Client: The surface this nanobody is meant to cover belongs to Prophage pi2 protein 07 from Sporolactobacillus, and it combines the exposed side of some helices with a neighbouring loop. The sequence may be one domain of the protein.
Target: MENVQIILNEKFLQAEVQKLIRAEMVWWHMDDLRAKTGKSQNWLKDNILYQPRFRKELETFTHFPESQGDKWCFIADKMEQFLKLHFRDIFVQEECKVRRLG
Starting nanobody: QVQLVESGGGLVQAGGSLRLSCAASGSIRYPIAEGWYRQAPGKQRELVATISMFGRIKYADSVKGRFTISRDNAKNTVYLQMNSLKPEDTAVYYCRHLLDYGDDWLTYWGQGTQVTVSS

This is the structural model for those sequences.
């Protein structure tokens, strides 16, 4: 057994408890999706959430915010399945680019 | 910054048609919702038509079947085709865009274009 401190750090324990809680959640918000993927909000928008090719599938389990104060919401197990199914497509497809005027 | 330029308003006889355009320019990121609102003298501004990022369209009941909203993403332009116009459609028509810039959503309005329908 590796030498582990006899007294566990409270911050470490809180982080591990938060991981377990997130694993049992039915709905995720943006922060949960960021924690599960290790990606920033903008990366997720650019490469997944606002990608037209994923739109119809995402709409079946994602609430897209449409007004100020509205928040992203995902059905957790469906988003997890989506990420696993589309992993290759997400990383080998063209980058999501900010649309430009002019 | 985003600038909205409206065009296509004017004077038209009842039963006639007009097509409004709203061209957006500047630093656009993700247009969440785009639409048209109108305000008649002495009345509150009211929704006429909206189109969401995913193409969901809503119309005010008073214009259903007569007005059509559409979008040309290549030109960053939203249109309102107004057919079978009635004097009750007389108003200043405003274009509205709601844009996602990551941390904040920003709302932009055009200056408005007058539509006058004579009987």
């Amino acid at each position: 057994m590796e030498n582990v401190q006899i007294i566990l750090n409270e911050k470490f324990l809180q982080a591990e408890v938060q991981k377990l809680i997130r694993a049992e959640m039915v709905w995720w918000h943006m922060d949960d999706l960021r924690a599960k993927t290790g990606k920033s909000q903008n990366w997720l928008k650019d490469n997944i959430l606002y990608q037209p090719r994923f739109r119809k599938e995402l709409e079946t389990f994602t609430h897209f915010p449409e007004s100020q104060g509205d928040k992203w919401c995902f059905i957790a197990d469906k988003m997890e399945q989506f990420l696993k199914l589309h992993f290759r497509d997400i990383f080998v497809q063209e980058e999501c680019k900010v649309r430009r005027l002019g | 910054q985003v600038q909205l330029v409206e065009s296509g308003g004017g004077l038209v006889q009842a039963g006639g048609s007009l097509r409004l355009s709203c061209a957006a320019s500047g630093s656009i990121r993700y247009p969440i919702a785009e639409g048209w609102y109108r305000q008649a003298p002495g009345k509150q501004r009211e929704l006429v038509a909206t189109i969401s990022m995913f193409g969901r369209i809503k119309y005010a009941d008073s214009v259903k079947g007569r007005f059509t909203i559409s979008r040309d993403n290549a030109k960053n332009t939203v249109y309102l085709q107004m057919n079978s116009l009635k004097p009750e459609d007389t108003a200043v028509y405003y274009c509205r865009h709601l844009l996602d810039y990551g941390d904040d959503w920003l709302t932009y309005w055009g200056q408005g274009t007058q539509v006058t329908v004579s009987s």
What does that surface offer a binder?

Consultant: The helices present Q41, N42, K45, D46, Y50, R55 and E59, so charges of both signs surround an aromatic ring. The loop adds F64, P65, E66, S67, Q68 and G69, with W72 just beyond. A binder therefore meets charged, polar and greasy patches close together. Every structure and every binding call discussed here is computed; none is measured.

Client: Start with D100P, in the binder's CDR3. How does that variant compare with the reference, which for now is the starting design?

Consultant: It is predicted to bind more weakly, so the reference stays. Neither design has a pose clear enough to read, so contacts cannot explain the result. One inference is that losing the aspartate's negative charge hurts near a target surface that includes K45.

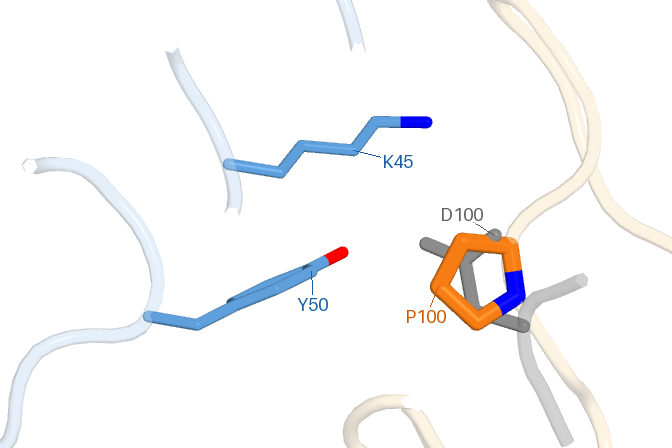
D100P in close-up, with the old side chain gray, the new one orange, and the target's K45 and Y50 blue. The close-ups each come from a single predicted structure, whose polar contacts are dashed; some don't hold up in repeat predictions, and the text doesn't count them.

Client: Next, three edits together: R29H in CDR1, R56Y in CDR2 and G102P in CDR3.

Consultant: This variant is predicted to bind more weakly, and none of its edits is kept. Again no reliable contacts are visible before or after. The set removes two full-strength positive charges and puts a rigid proline in place of a flexible glycine, but nothing here shows which change matters.

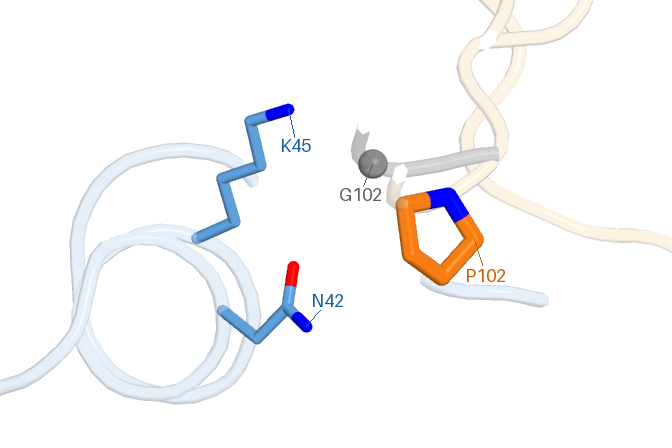
G102P in close-up, with the target's N42 and K45.

Client: Back to position 100 in CDR3, this time with D100K.

Consultant: The prediction is weaker binding, and the reference is unchanged. The pose remains unreadable on both sides of the edit. Lysine reverses the aspartate's charge, and the likely inference is the same as for proline: this position favors an acid.

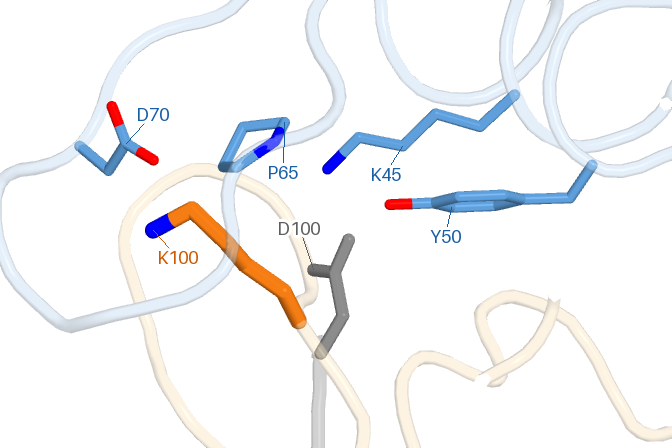
D100K in close-up, with the target's K45, Y50, P65 and D70.

Client: What about P31I, in CDR1?

Consultant: It is predicted to bind more tightly, so P31I is carried forward in a new reference. The contacts do not say why: I31 has no lasting contact with the target. The binder's pose does become readable from here on, so later edits can be judged against real neighbours.

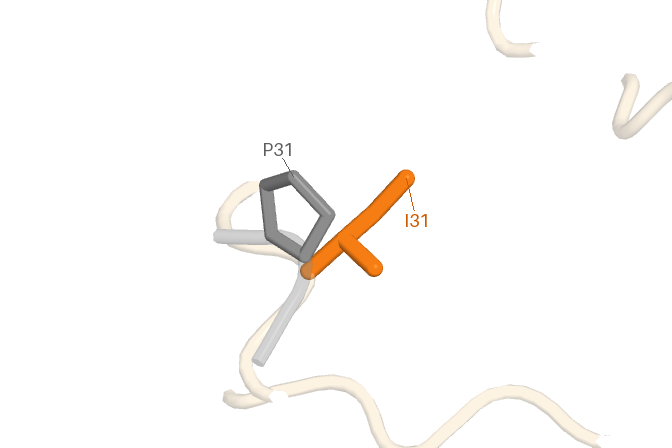
P31I in close-up, with no target residue near enough to be drawn.

Client: Now F54D, in CDR2.

Consultant: That edit is predicted to bind more weakly and is dropped. In the reference, F54 lies against the target's R55 and F64, and its backbone hydrogen-bonds to R55. With D54 the pose is no longer reliable. Probably a small, charged side chain cannot replace the ring's greasy contact with F64.

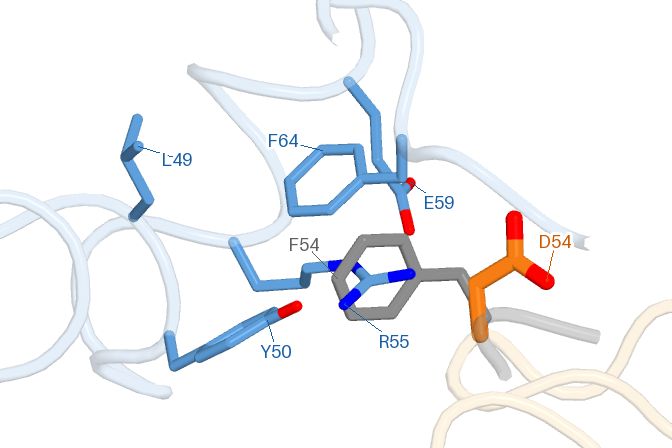
F54D in close-up, with the target's L49, Y50, R55, E59 and F64.

Client: And W105F, in CDR3?

Consultant: No real change is predicted, and the reference keeps W105. The tryptophan touches the target's P65, E66 and S67, while its backbone hydrogen-bonds to Q68. F105 keeps only the P65 contact. That loss would suggest a penalty, so the contacts do not fully explain the tie; perhaps a greasy group against P65 supplies much of what counts.

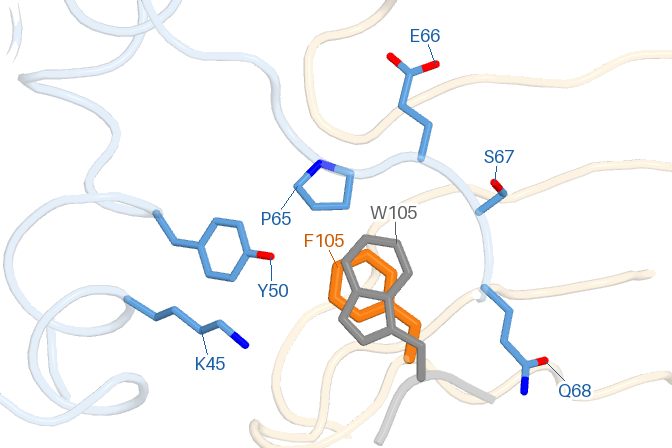
W105F in close-up, with the target's K45, Y50, P65, E66, S67 and Q68.

Client: Consider R29N and I32F in CDR1, combined with L98F in CDR3.

Consultant: The combination is predicted to bind more weakly, and all three edits are left out. In the reference, R29 forms a salt bridge with the target's D46, I32 rests on Y50, and L98 touches S67. The variant has no dependable pose in which to find replacements. Asparagine cannot form that salt bridge, which may contribute, but the three effects cannot be separated.

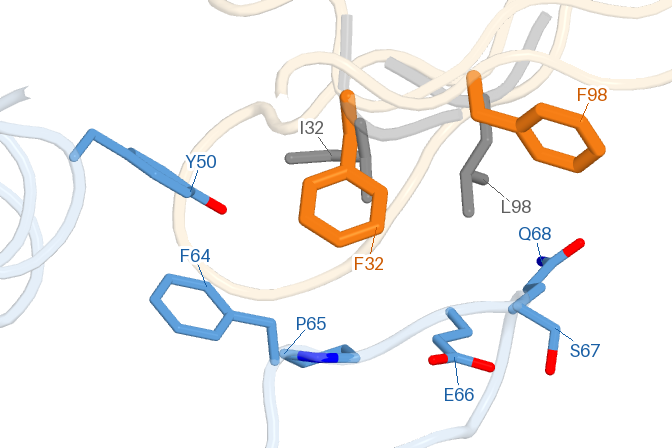
I32F and L98F in close-up, with the target's Y50, F64, P65, E66, S67 and Q68.

Client: Position 54 in CDR2 again, now with F54Y.

Consultant: Predicted binding is about level, so F54 stays in the reference. Y54 keeps the contacts with the target's R55 and F64 and the backbone hydrogen bond to R55. It also adds a side-chain hydrogen bond to the backbone of L49. The inference is that the aromatic ring does the main work, and the extra hydroxyl neither helps nor harms much.

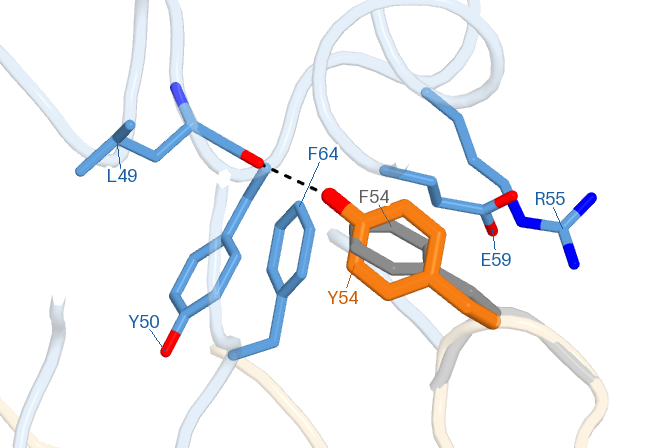
F54Y in close-up, with the target's L49, Y50, R55, E59 and F64.

Client: Two CDR3 edits come next, L98N with W105I.

Consultant: Together they are predicted to bind more tightly, and both enter the reference. L98 touches the target's S67; N98 instead hydrogen-bonds to the backbone of E66. I105 still covers P65, E66 and S67, though the backbone bond to Q68 goes. The whole pose shifts, and the binder's R29 now also touches N42. A polar side chain at 98 plausibly suits the exposed backbone there, but the pair shares the credit.

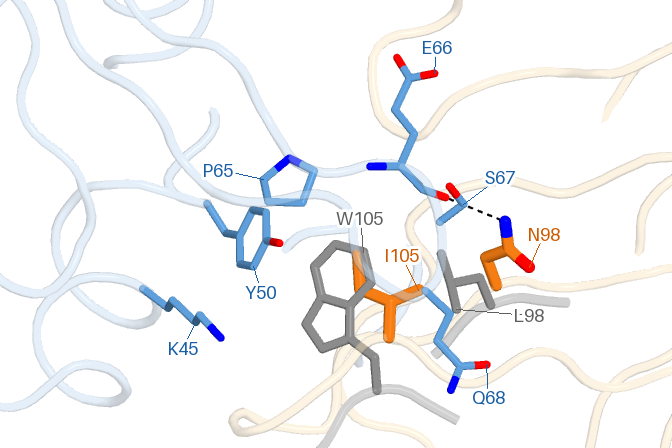
L98N and W105I in close-up, with the target's K45, Y50, P65, E66, S67 and Q68.

Client: Then I32Y in CDR1 with I105Y in CDR3.

Consultant: This variant is predicted to bind more weakly, and the reference keeps both isoleucines. They rest on the target's Y50 and on P65, E66 and S67 respectively. With two tyrosines the pose can no longer be trusted. The larger, more polar side chains may fit poorly, though the result does not say at which position.

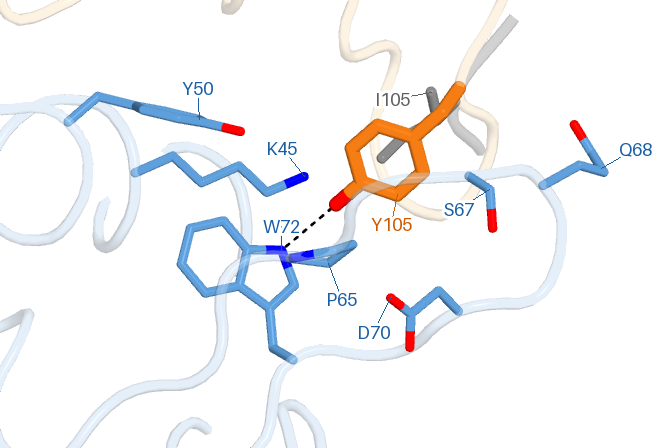
I105Y in close-up, with the target's K45, Y50, P65, S67, Q68, D70 and W72.

Client: G102S, also in CDR3?

Consultant: The prediction barely moves, and G102 remains. Both residues make the same backbone hydrogen bond to the target's K45, while the binder's I105 loses its contact with E66. Since the bond at 102 comes from the backbone, a small added side chain would be expected to matter little.

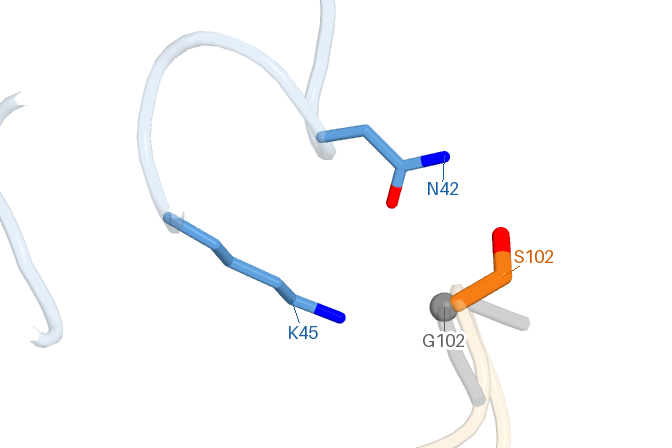
G102S in close-up, with the target's N42 and K45.

Client: Take I32V, in CDR1.

Consultant: It is predicted to bind more tightly, and V32 joins the reference. I32 touches only the target's Y50, whereas V32 reaches both Y50 and E66. The pose shifts as well, bringing the binder's F54 against E59. A plausible reading is that the slightly smaller side chain lets the surrounding contacts settle better.

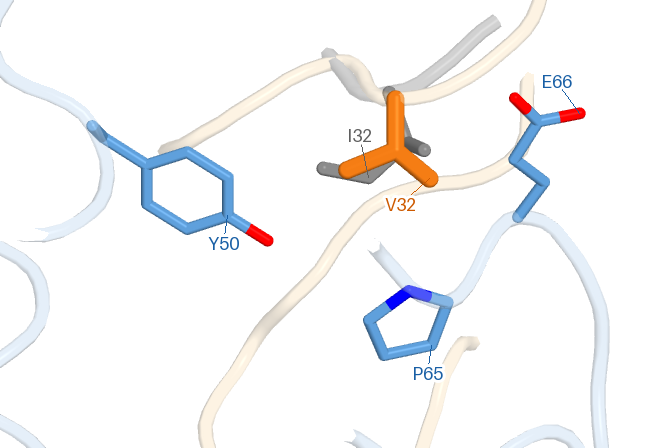
I32V in close-up, with the target's Y50, P65 and E66.

Client: Now Y30N in CDR1 together with S52Y in CDR2.

Consultant: The pair is predicted to bind more weakly, so Y30 and S52 stay. Y30 hydrogen-bonds to the target's D46 and lies on Y50; N30 keeps only the Y50 contact. At 52, serine makes slight contact with E66, and tyrosine makes a fuller one. Elsewhere I105 gains Q68, but F54 loses E59. The missing bond to D46 may outweigh the gains, though the edits are not tested apart.

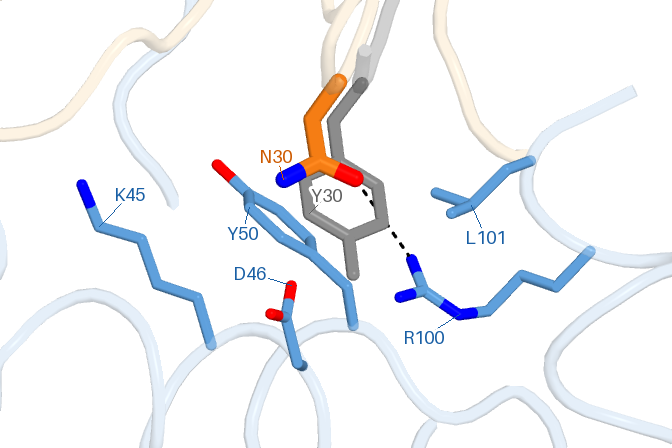
Y30N in close-up, with the target's K45, D46, Y50, R100 and L101.

Client: Another triple: Y30W and V32L in CDR1, with D104L in CDR3.

Consultant: It is predicted to bind much more weakly, and the reference is untouched. W30 actually broadens its contact, touching the target's N42, K45, D46 and Y50 and keeping the D46 hydrogen bond. L32 keeps Y50 but loses E66. D104 touches Q68 and hydrogen-bonds to the backbone of G69, whereas L104 has little more than a trace of contact with Q68. The binder's R56 also loses a salt bridge with E66, while the backbone of I105 gains a bond to Q68. Lost polar and charged contacts are a likely factor, but no single edit can be blamed.

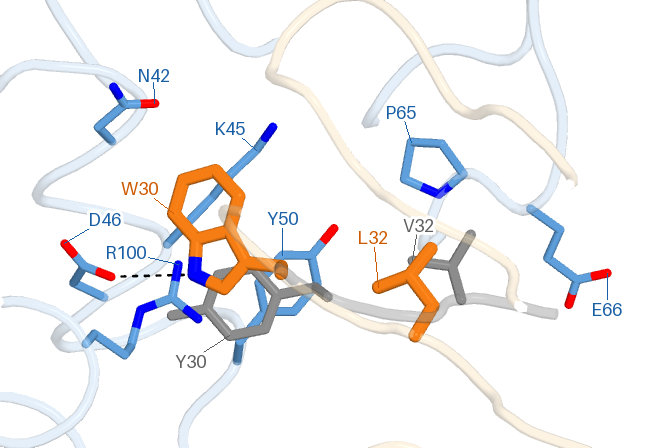
Y30W and V32L in close-up, with the target's N42, K45, D46, Y50, P65, E66 and R100.

Client: How about S52N and M53I in CDR2, with Y101Q in CDR3?

Consultant: This variant is predicted to bind more tightly, and all three edits are carried forward. S52 hardly meets the target's E66, while N52 hydrogen-bonds to it and rests against it. M53 touches Y50; I53 touches Y50 and R55. Position 101 has no stable contact with either residue. The binder's R56 trades its salt bridge with E66 for one with E59. The new polar contact at 52 probably helps, but the three edits are only seen together.

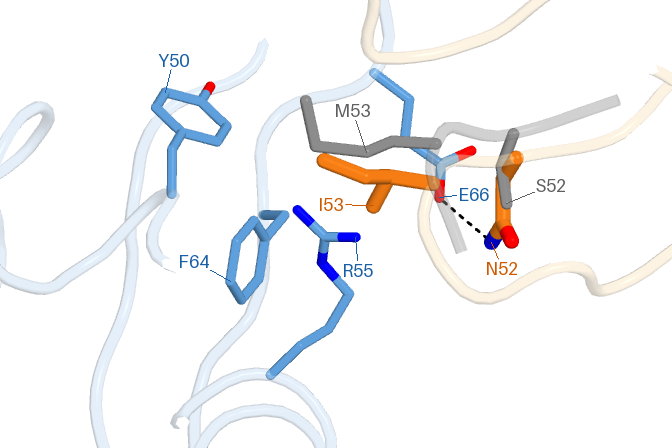
S52N and M53I in close-up, with the target's Y50, R55, F64 and E66.

Client: I53E in CDR2 with D100W in CDR3?

Consultant: Much weaker binding is predicted, and neither edit is kept. E53 holds Y50 but loses the target's R55. D100 makes a salt bridge with K45 and a hydrogen bond to Y50, touching both; W100 keeps the Y50 bond and adds P65 and W72, but cannot make the salt bridge. Other binder residues gain contacts with Q41 and Q68, yet R29 loses its bond to N42, V32 its contact with Y50, and N52 its bond to E66. More greasy contact apparently does not make up for the lost polar ones, though the two edits' shares are unknown.

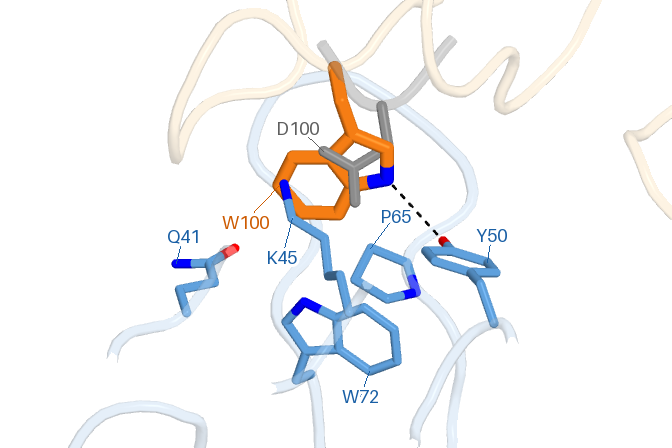
D100W in close-up, with the target's Q41, K45, Y50, P65 and W72.

Client: V32L on its own, in CDR1?

Consultant: The single edit is predicted to bind more weakly, so V32 stays. L32 still touches the target's Y50 and E66, so the change shows up around it. I53 loses R55, D104 loses its bond to the backbone of G69, and I105 swaps E66 for Q68, while N98 gains S67. Leucine's extra bulk may disturb these neighbours.

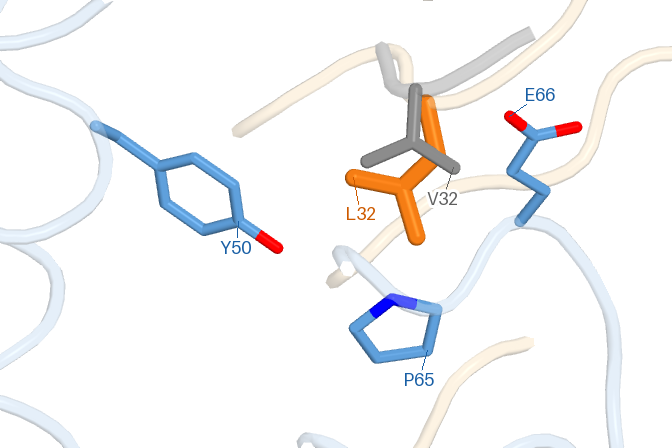
V32L in close-up, with the target's Y50, P65 and E66.

Client: And N98G with D104N, both in CDR3?

Consultant: They are predicted to bind more weakly, and the reference holds. N98 touches the target's E66 and hydrogen-bonds to its backbone; G98, with no side chain to offer, has only marginal contact. D104 touches Q68 and bonds to the backbone of G69, while N104 has no lasting contact. Both losses fit the weaker prediction, but they cannot be weighed separately.

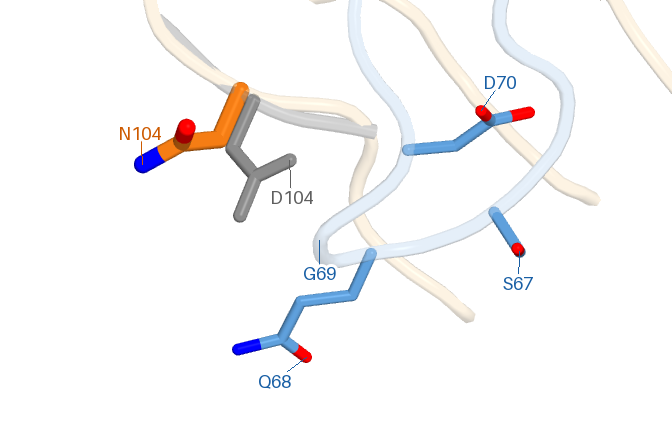
D104N in close-up, with the target's S67, Q68, G69 and D70.

Client: Which design is the best overall, then?

Consultant: It is the reference as it now stands, carrying P31I, I32V, S52N, M53I, L98N, Y101Q and W105I. It is predicted to bind much more tightly than the starting design, with moderate confidence in the modelled interface.
Best design: QVQLVESGGGLVQAGGSLRLSCAASGSIRYIVAEGWYRQAPGKQRELVATINIFGRIKYADSVKGRFTISRDNAKNTVYLQMNSLKPEDTAVYYCRHNLDQGDDILTYWGQGTQVTVSS

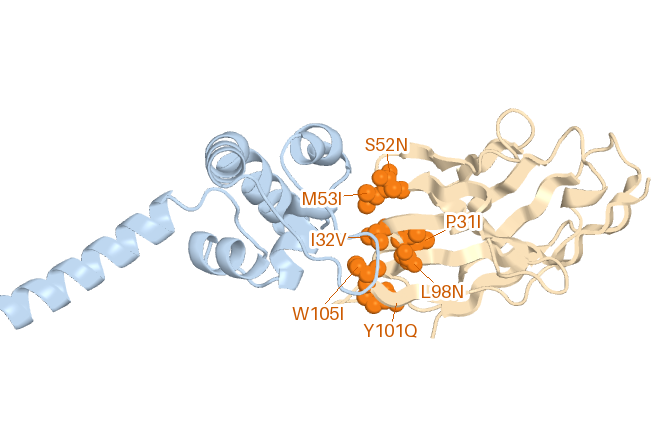
The whole final complex, with the target pale blue, the binder pale orange, and the side chains that differ from the start shown as orange spheres.

Client: What does this target want from a binder?

Consultant: The predictions favor matching each patch in kind. In CDR1, V32 suits the ground between the target's Y50 and E66: isoleucine and leucine are each predicted weaker there in single edits, and larger rings appear only in weaker combinations. R29 and Y30 address D46 and are worth keeping, though their replacements are never tested alone.

In CDR2, position 54 needs an aromatic ring against R55, E59 and F64; phenylalanine and tyrosine rank alike, and aspartate is worse. N52 for E66, a greasy I53 for Y50 and R55, and a positive R56 for E59 all look sensible, but the evidence comes from combined edits.

In CDR3, the clearest demand is an acid at 100, facing K45 and Y50: proline and lysine each weaken the prediction alone, and tryptophan does so in a pair. G102 meets K45 through its backbone and tolerates serine. N98 and D104 offer polar groups to the loop's backbone, at E66 and G69. Position 105 wants a greasy side chain over P65; isoleucine serves in the best design, and tryptophan and phenylalanine rank alike in an earlier one.

The things to avoid are losing the acid at 100, putting a charge in place of the ring at 54, and adding bulk at 32. Extra contact alone is a poor guide, since some variants gain it and are still predicted to bind more weakly. P31I is a reminder too: a residue with no lasting target contact can still improve the prediction.